Editing a nanobody against bacterial acyl carrier protein

The target is a bacterial acyl carrier protein, with this sequence: MKETKETIRKYIVENFLFGEDEGLKDDTSLLEKKIIDSTGILELVAFLEKEFSIRIRDDELVPENLDSIDNMQHYLSGKKTPSADCCSAGTWVSI

The binder is a nanobody (VHH), which starts from this sequence: QVQLVESGGGLVQAGGSLTLSCVASGRTSSLLEMGWFRQAPGKEREFVAAIRLRGGSTNYADSVKGRFTISRDDAKNTVYLQMNSLKPEETAVYYCAASLFLLKYYYEAYFAYWGQGTQVTVSS

Here is the predicted structure of the unmutated complex.
Amino acid sequence: MKETKETIRKYIVENFLFGEDEGLKDDTSLLEKKIIDSTGILELVAFLEKEFSIRIRDDELVPENLDSIDNMQHYLSGKKTPSADCCSAGTWVSI
Amino acid sequence: QVQLVESGGGLVQAGGSLTLSCVASGRTSSLLEMGWFRQAPGKEREFVAAIRLRGGSTNYADSVKGRFTISRDDAKNTVYLQMNSLKPEETAVYYCAASLFLLKYYYEAYFAYWGQGTQVTVSS
């Protein structure tokens, strides 16, 4: 349905690479390649929250979630999966 | 924009003690870890100690465990490094650093903000 990687790639290219996508692969480390610095991480987080209608919790702010397009796609894929809140809804009343 | 300002460096005799301070200012609410790195002449910058700003858990390089203690004062946005039993090989520039990540590994690339450094010289 949605090209999550392409949405993220376009944002990175436009805002951090000045429109030049040469050398940006899906597995490129954004921090090691210095494509995004510390202030860029805050902007990236704000973009992801707004674009994908999610909240990124403090305990999810780890390099494994955010350091590449691949990492972000994987994180977003798991983030959109419904949580286990359904089990607290109480349909398990005995029959 | 976060600024980190170190203080407390100086000259100390081997076996002596010194306390470094790092004051964070600006948009500090996004910081998750703060810590210290050091760089001796001719060597790469190396991790020394870090503290999680929520929960307060600490981590130390093996070479300083038991002698150095990192602590924080949240009201002052300040992190301290108490250095005891100092050795001449610990002569280095000490840098305060801050991260927007929770860290398992303390690589330089994971720290977003850096201070200017404070010189610590341990004479024999």

The site on the target is mostly helical. It combines the nonpolar Leu31, Ile41, Leu42, Leu61, Val62, Pro63 and Leu66 with the polar Ser38 and Thr39 and acidic residues such as Glu32, Asp58 and Asp59. The starting nanobody meets it mainly through its third binding loop, CDR3, joined by Leu32 of CDR1 and Arg54 of CDR2. Numbering runs sequentially along each chain and follows no antibody scheme. All structures and outcomes here are computed predictions, with nothing measured in a lab.

What happens with L100P, which replaces a CDR3 leucine resting against the target's Ser38, Ile41 and Leu42? Predicted binding is weaker than for the starting design, and the variant cannot be placed reliably on the target. Proline has less reach than leucine and restricts the backbone, so it may distort this part of the loop.

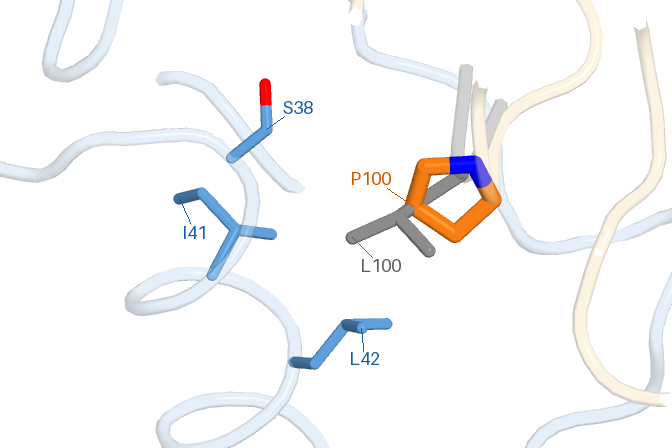
L100P is shown with the old side chain in gray, the new one in orange, and the target's Ser38, Ile41 and Leu42 in blue. Throughout, dashed lines are the polar contacts of just the one model drawn; some don't hold up in repeat predictions, and the text doesn't count them.

Ser30 in the binder's CDR1 only grazes the target's Leu42, so how does S30G fare? It ranks worse, with no dependable model of the complex. So faint a contact hardly explains the result, though the flexibility of glycine may loosen CDR1.

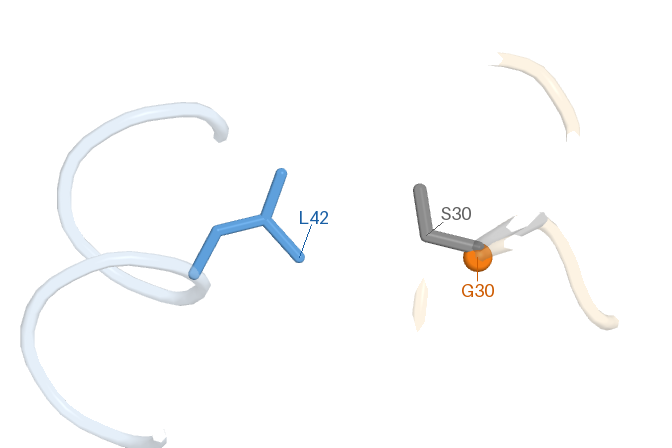
S30G is overlaid on the earlier design's pose, beside the target's Leu42.

The binder's Leu102 lies against the target's Asp59 and forms a backbone-to-backbone hydrogen bond with its Leu61. What does L102P do? The edit is predicted to be deleterious, and the binding arrangement becomes uncertain. Proline has no amide hydrogen to donate and allows few backbone shapes, either of which could disrupt the pairing with Leu61.

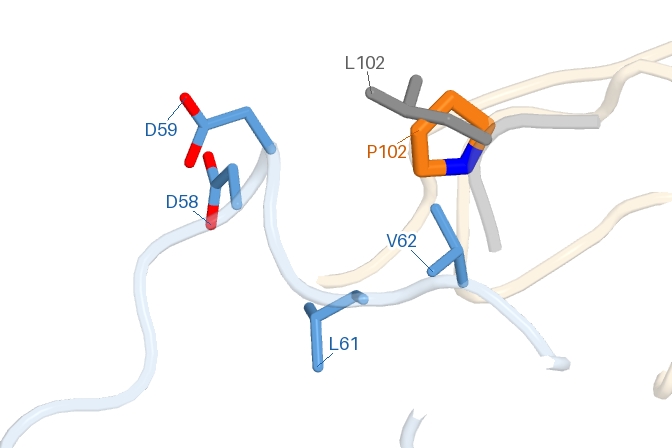
L102P is overlaid on the earlier design's pose, with the target's Asp58, Asp59, Leu61 and Val62.

What is the effect of Y110R, at a CDR3 tyrosine that leans on the target's Leu31 and Pro63? The predicted effect is negative, and no trustworthy pose emerges. Although the site carries acidic residues, this position faces nonpolar ones, which probably suit a flat ring better than a flexible, charged chain.

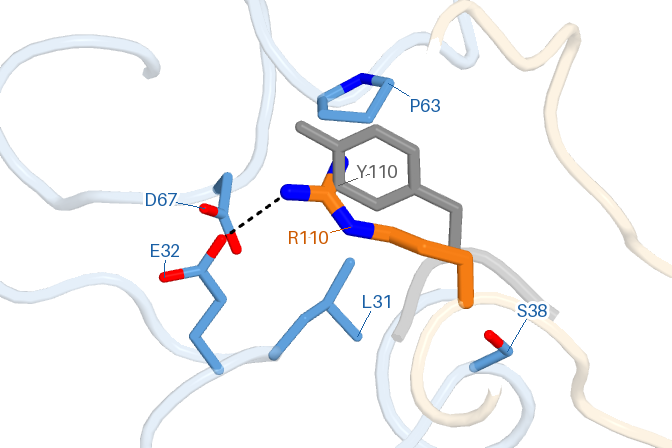
Y110R appears among the target's Leu31, Glu32, Ser38, Pro63 and Asp67.

The binder's Arg54 makes a salt bridge with the target's Asp58. How does R54Y compare with the starting design? Predicted affinity is lower, and the nanobody's placement is in doubt. A neutral tyrosine cannot pair charges with aspartate, and the starting interface may depend on that attraction.

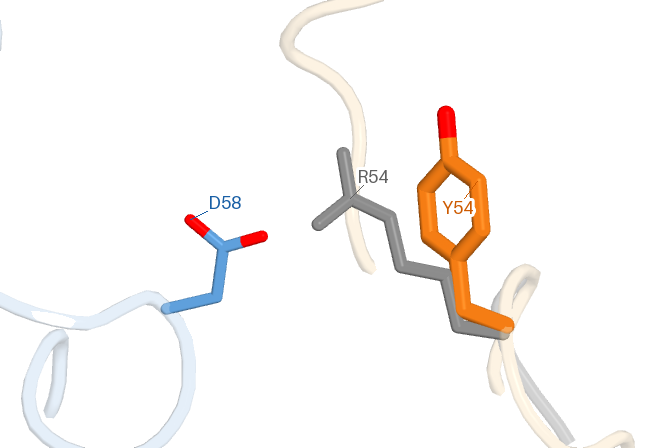
R54Y is shown next to the target's Asp58.

What follows from L100F, which puts an aromatic ring where the binder's leucine meets the target's Ser38, Ile41 and Leu42? The variant ranks worse, and its contacts cannot be read with confidence. Phenylalanine is as nonpolar as leucine but bulkier, so its size or shape may fit poorly here.

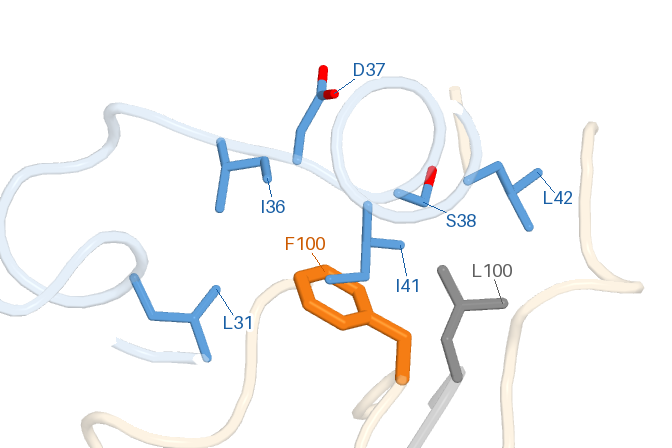
L100F is drawn with the target's Leu31, Ile36, Asp37, Ser38, Ile41 and Leu42.

Y110F removes only the hydroxyl from the binder tyrosine that touches the target's Leu31 and Pro63. How does the prediction respond? Predicted binding is weaker, with no well-defined complex. The ring alone seems insufficient, although the starting model shows no hydrogen bond from the hydroxyl that would explain why.

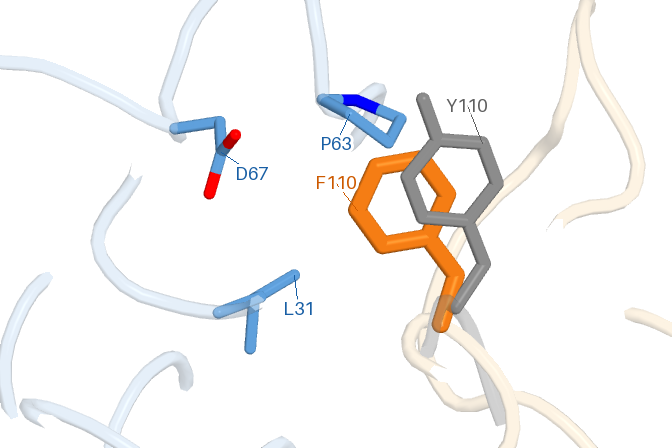
Y110F is shown near the target's Leu31, Pro63 and Asp67.

What about A112D, at a CDR3 alanine that just brushes the target's Ser38? The edit is predicted to be deleterious and leaves the pose unresolved. A negative charge may be unwelcome near an already acidic site, or the larger side chain may lack room.

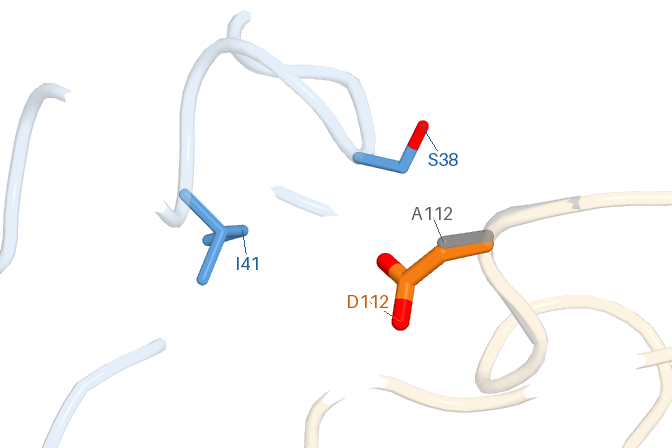
A112D is overlaid on the earlier design's pose, near the target's Ser38 and Ile41.

The binder's Tyr113 sits against the target's Ser38. How does Y113Q rank? It ranks worse, so the starting design is still the best design so far. No reliable pose is found, perhaps because glutamine lacks the broad ring with which tyrosine can cover the target or support its own loop.

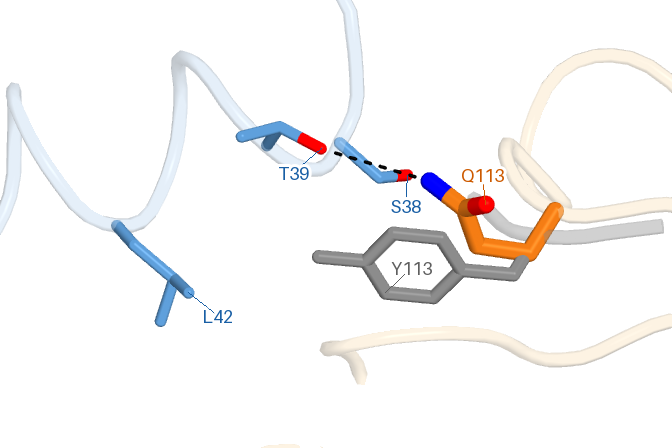
Y113Q appears with the target's Ser38, Thr39 and Leu42.

What does L100H do to a design whose Leu100 contacts the target's Ser38, Ile41 and Leu42? Predicted binding is stronger, and L100H is carried forward in the best design so far. His100 rests against Leu42 alone, so added contact does not explain the gain. One possibility is that a compact, polar ring suits this partly polar spot better than leucine or the larger phenylalanine, without constraining the backbone as proline does.

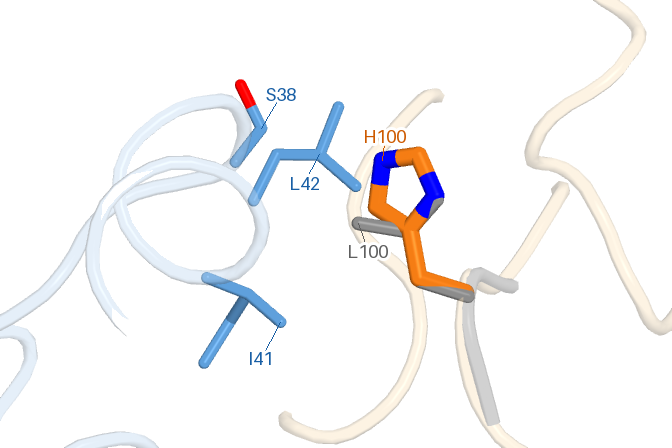
L100H is drawn beside the target's Ser38, Ile41 and Leu42.

With His100 in place, the binder's Tyr110 still touches the target's Leu31 and Pro63. What does Y110F do in this setting? Predicted affinity is lower than for the best design so far. Phe110 keeps both partners, and the backbones of the binder's Phe111 and Ala112 even gain hydrogen bonds to the target's Ser38. These contacts do not account for the loss, a reminder that extra hydrogen bonds in a model need not improve its rank.

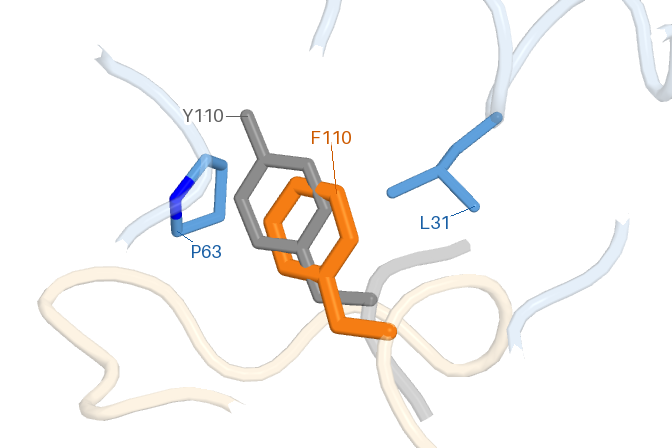
Y110F in the His100 design is shown with the target's Leu31 and Pro63.

In the best design so far, the binder's Tyr113 only skims the target's Thr39. What is the effect of Y113N? The predicted effect is negative. Asn113 makes a similarly faint contact, now with the target's Ser38. Since glutamine also ranks worse here, the tyrosine ring may help shape CDR3 in a way that small amides cannot.

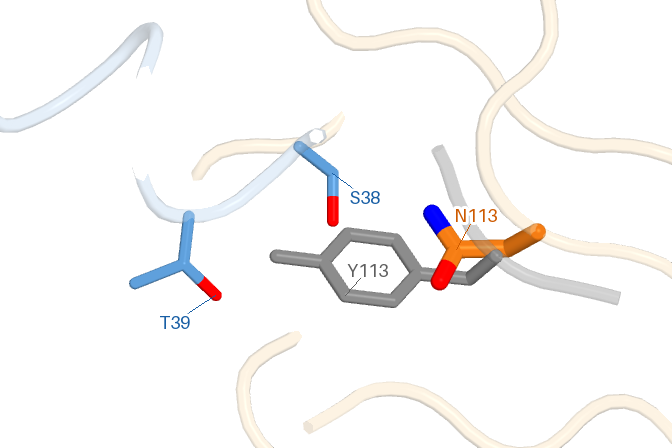
Y113N appears beside the target's Ser38 and Thr39.

The binder's Phe101 nestles among the target's Leu31, Ile41, Leu61, Val62, Pro63 and Leu66. How does F101W fare? Predicted binding is far weaker, and the nanobody has no convincing position on the target. These residues form a nonpolar pocket that probably fits a phenyl ring closely, leaving too little space for the double ring of tryptophan.

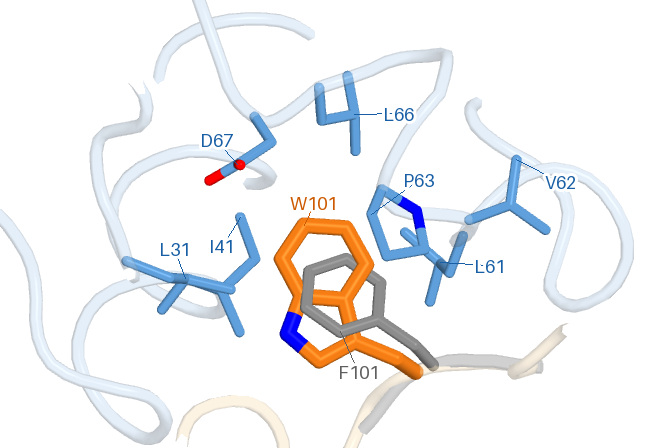
F101W is drawn among the target's Leu31, Ile41, Leu61, Val62, Pro63 and Leu66.

What happens when Y110T puts a short hydroxyl-bearing side chain in place of the binder tyrosine that covers the target's Leu31 and Pro63? The variant ranks far worse than the best design so far and yields no dependable pose. Threonine probably cannot span the same surface. Together with the arginine and phenylalanine variants, this suggests that the position favors the whole tyrosine, ring and hydroxyl together.

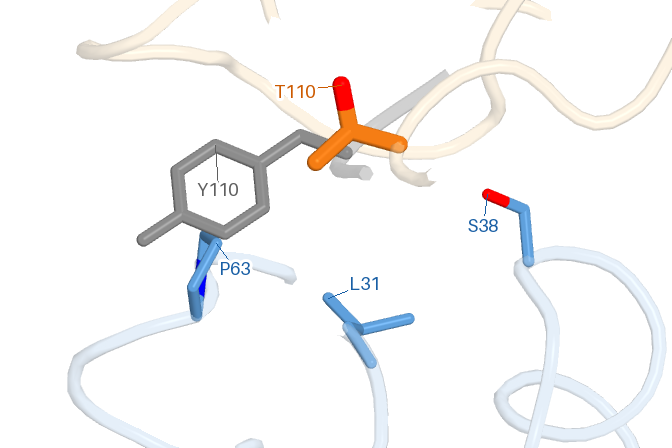
Y110T is shown with the target's Leu31, Ser38 and Pro63.

Ala109 in CDR3 makes only glancing contact with the target's Leu31 and Glu32. What does A109Y do? Predicted affinity is far higher, and the best design so far becomes L100H+A109Y. Tyr109 lies against both target residues. Its ring plausibly fills space that alanine leaves open, covering the nonpolar Leu31, while its polar tip is compatible with the surroundings of Glu32.

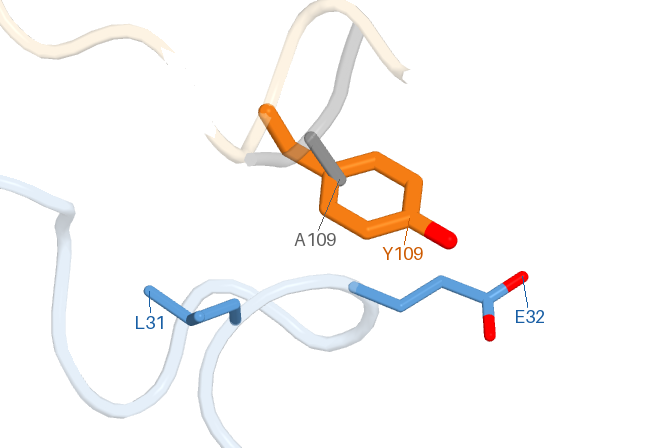
A109Y is drawn next to the target's Leu31 and Glu32.

In the L100H+A109Y design, the binder's Arg54 still forms its salt bridge with the target's Asp58. What is the effect of R54Y here? The edit is predicted to be about neutral and is not carried forward. Tyr54 has no consistent contact with the target. Because the same edit ranks worse in the starting design, the edited CDR3 may now hold the complex well enough to make the salt bridge dispensable.

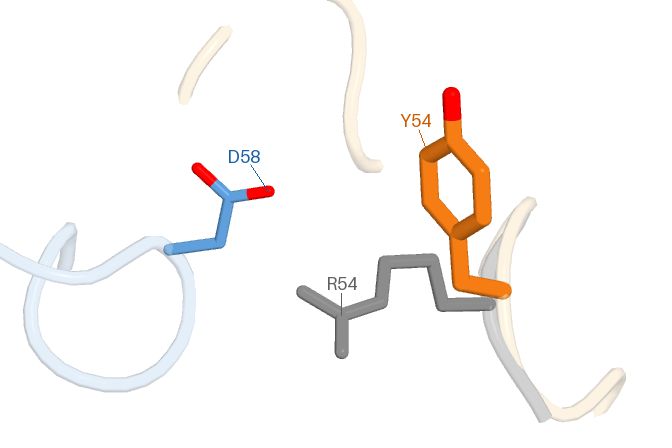
R54Y in the L100H+A109Y design is shown beside the target's Asp58.

The binder's Phe101 is now surrounded by the target's Leu31, Ile41, Val62, Pro63 and Leu66. How does F101L, a smaller but still nonpolar replacement, compare? Predicted binding is far weaker, and the complex cannot be modelled with confidence. Leucine likely underfills the pocket and lacks the flat aromatic face. With tryptophan also ranking far worse, fit appears to matter here beyond nonpolar character alone.

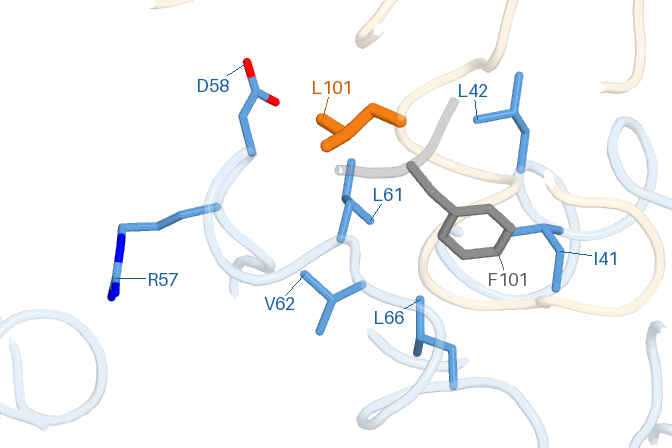
F101L is overlaid on the earlier design's pose, with the target's Ile41, Leu42, Arg57, Asp58, Leu61, Val62 and Leu66.

The best design overall is L100H+A109Y, which ranks far better than the start and has a confidently predicted interface. Its sequence is: QVQLVESGGGLVQAGGSLTLSCVASGRTSSLLEMGWFRQAPGKEREFVAAIRLRGGSTNYADSVKGRFTISRDDAKNTVYLQMNSLKPEETAVYYCAASHFLLKYYYEYYFAYWGQGTQVTVSS

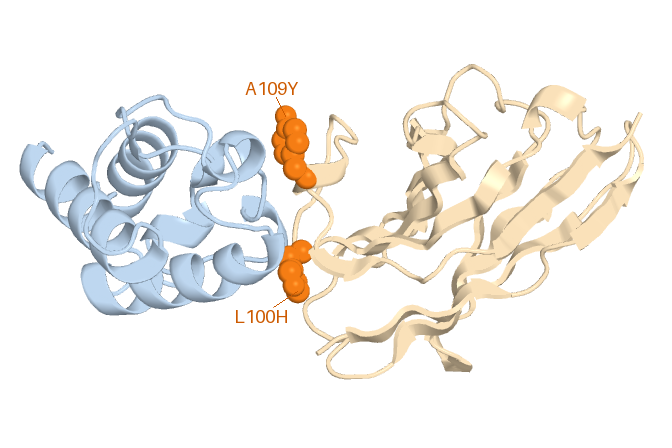
The whole final complex is shown with the target in pale blue, the binder in pale orange, and the binder's His100 and Tyr109 side chains as orange spheres.

Against this target, the predictions favor a CDR3 that covers the nonpolar patch with well-fitted aromatic rings. They favor phenylalanine at binder position 101, in the pocket formed by the target's Leu31, Ile41, Val62, Pro63 and Leu66. They favor tyrosine at 109, over the target's Leu31 and Glu32, and at 110, over its Leu31 and Pro63 with a backbone hydrogen bond to its Ser38. At binder position 100, beside the target's Leu42, histidine ranks above leucine, phenylalanine and proline.

Around that core, the predictions favor keeping the binder's Leu102, whose backbone pairs with the target's Leu61, along with the small Ala112 and aromatic Tyr113 by the target's Ser38 and Thr39. The salt bridge from the binder's Arg54 to the target's Asp58 seems to matter in the starting design but little once both CDR3 edits are present. The binder's Leu32 and Leu103 also contact the target, though no variant tests them.

The binder edits to avoid, by these predictions, are proline at 100 or 102, phenylalanine at 100, a larger or smaller side chain at 101, loss of either ring or hydroxyl at 110, aspartate at 112, an amide at 113 and glycine at 30.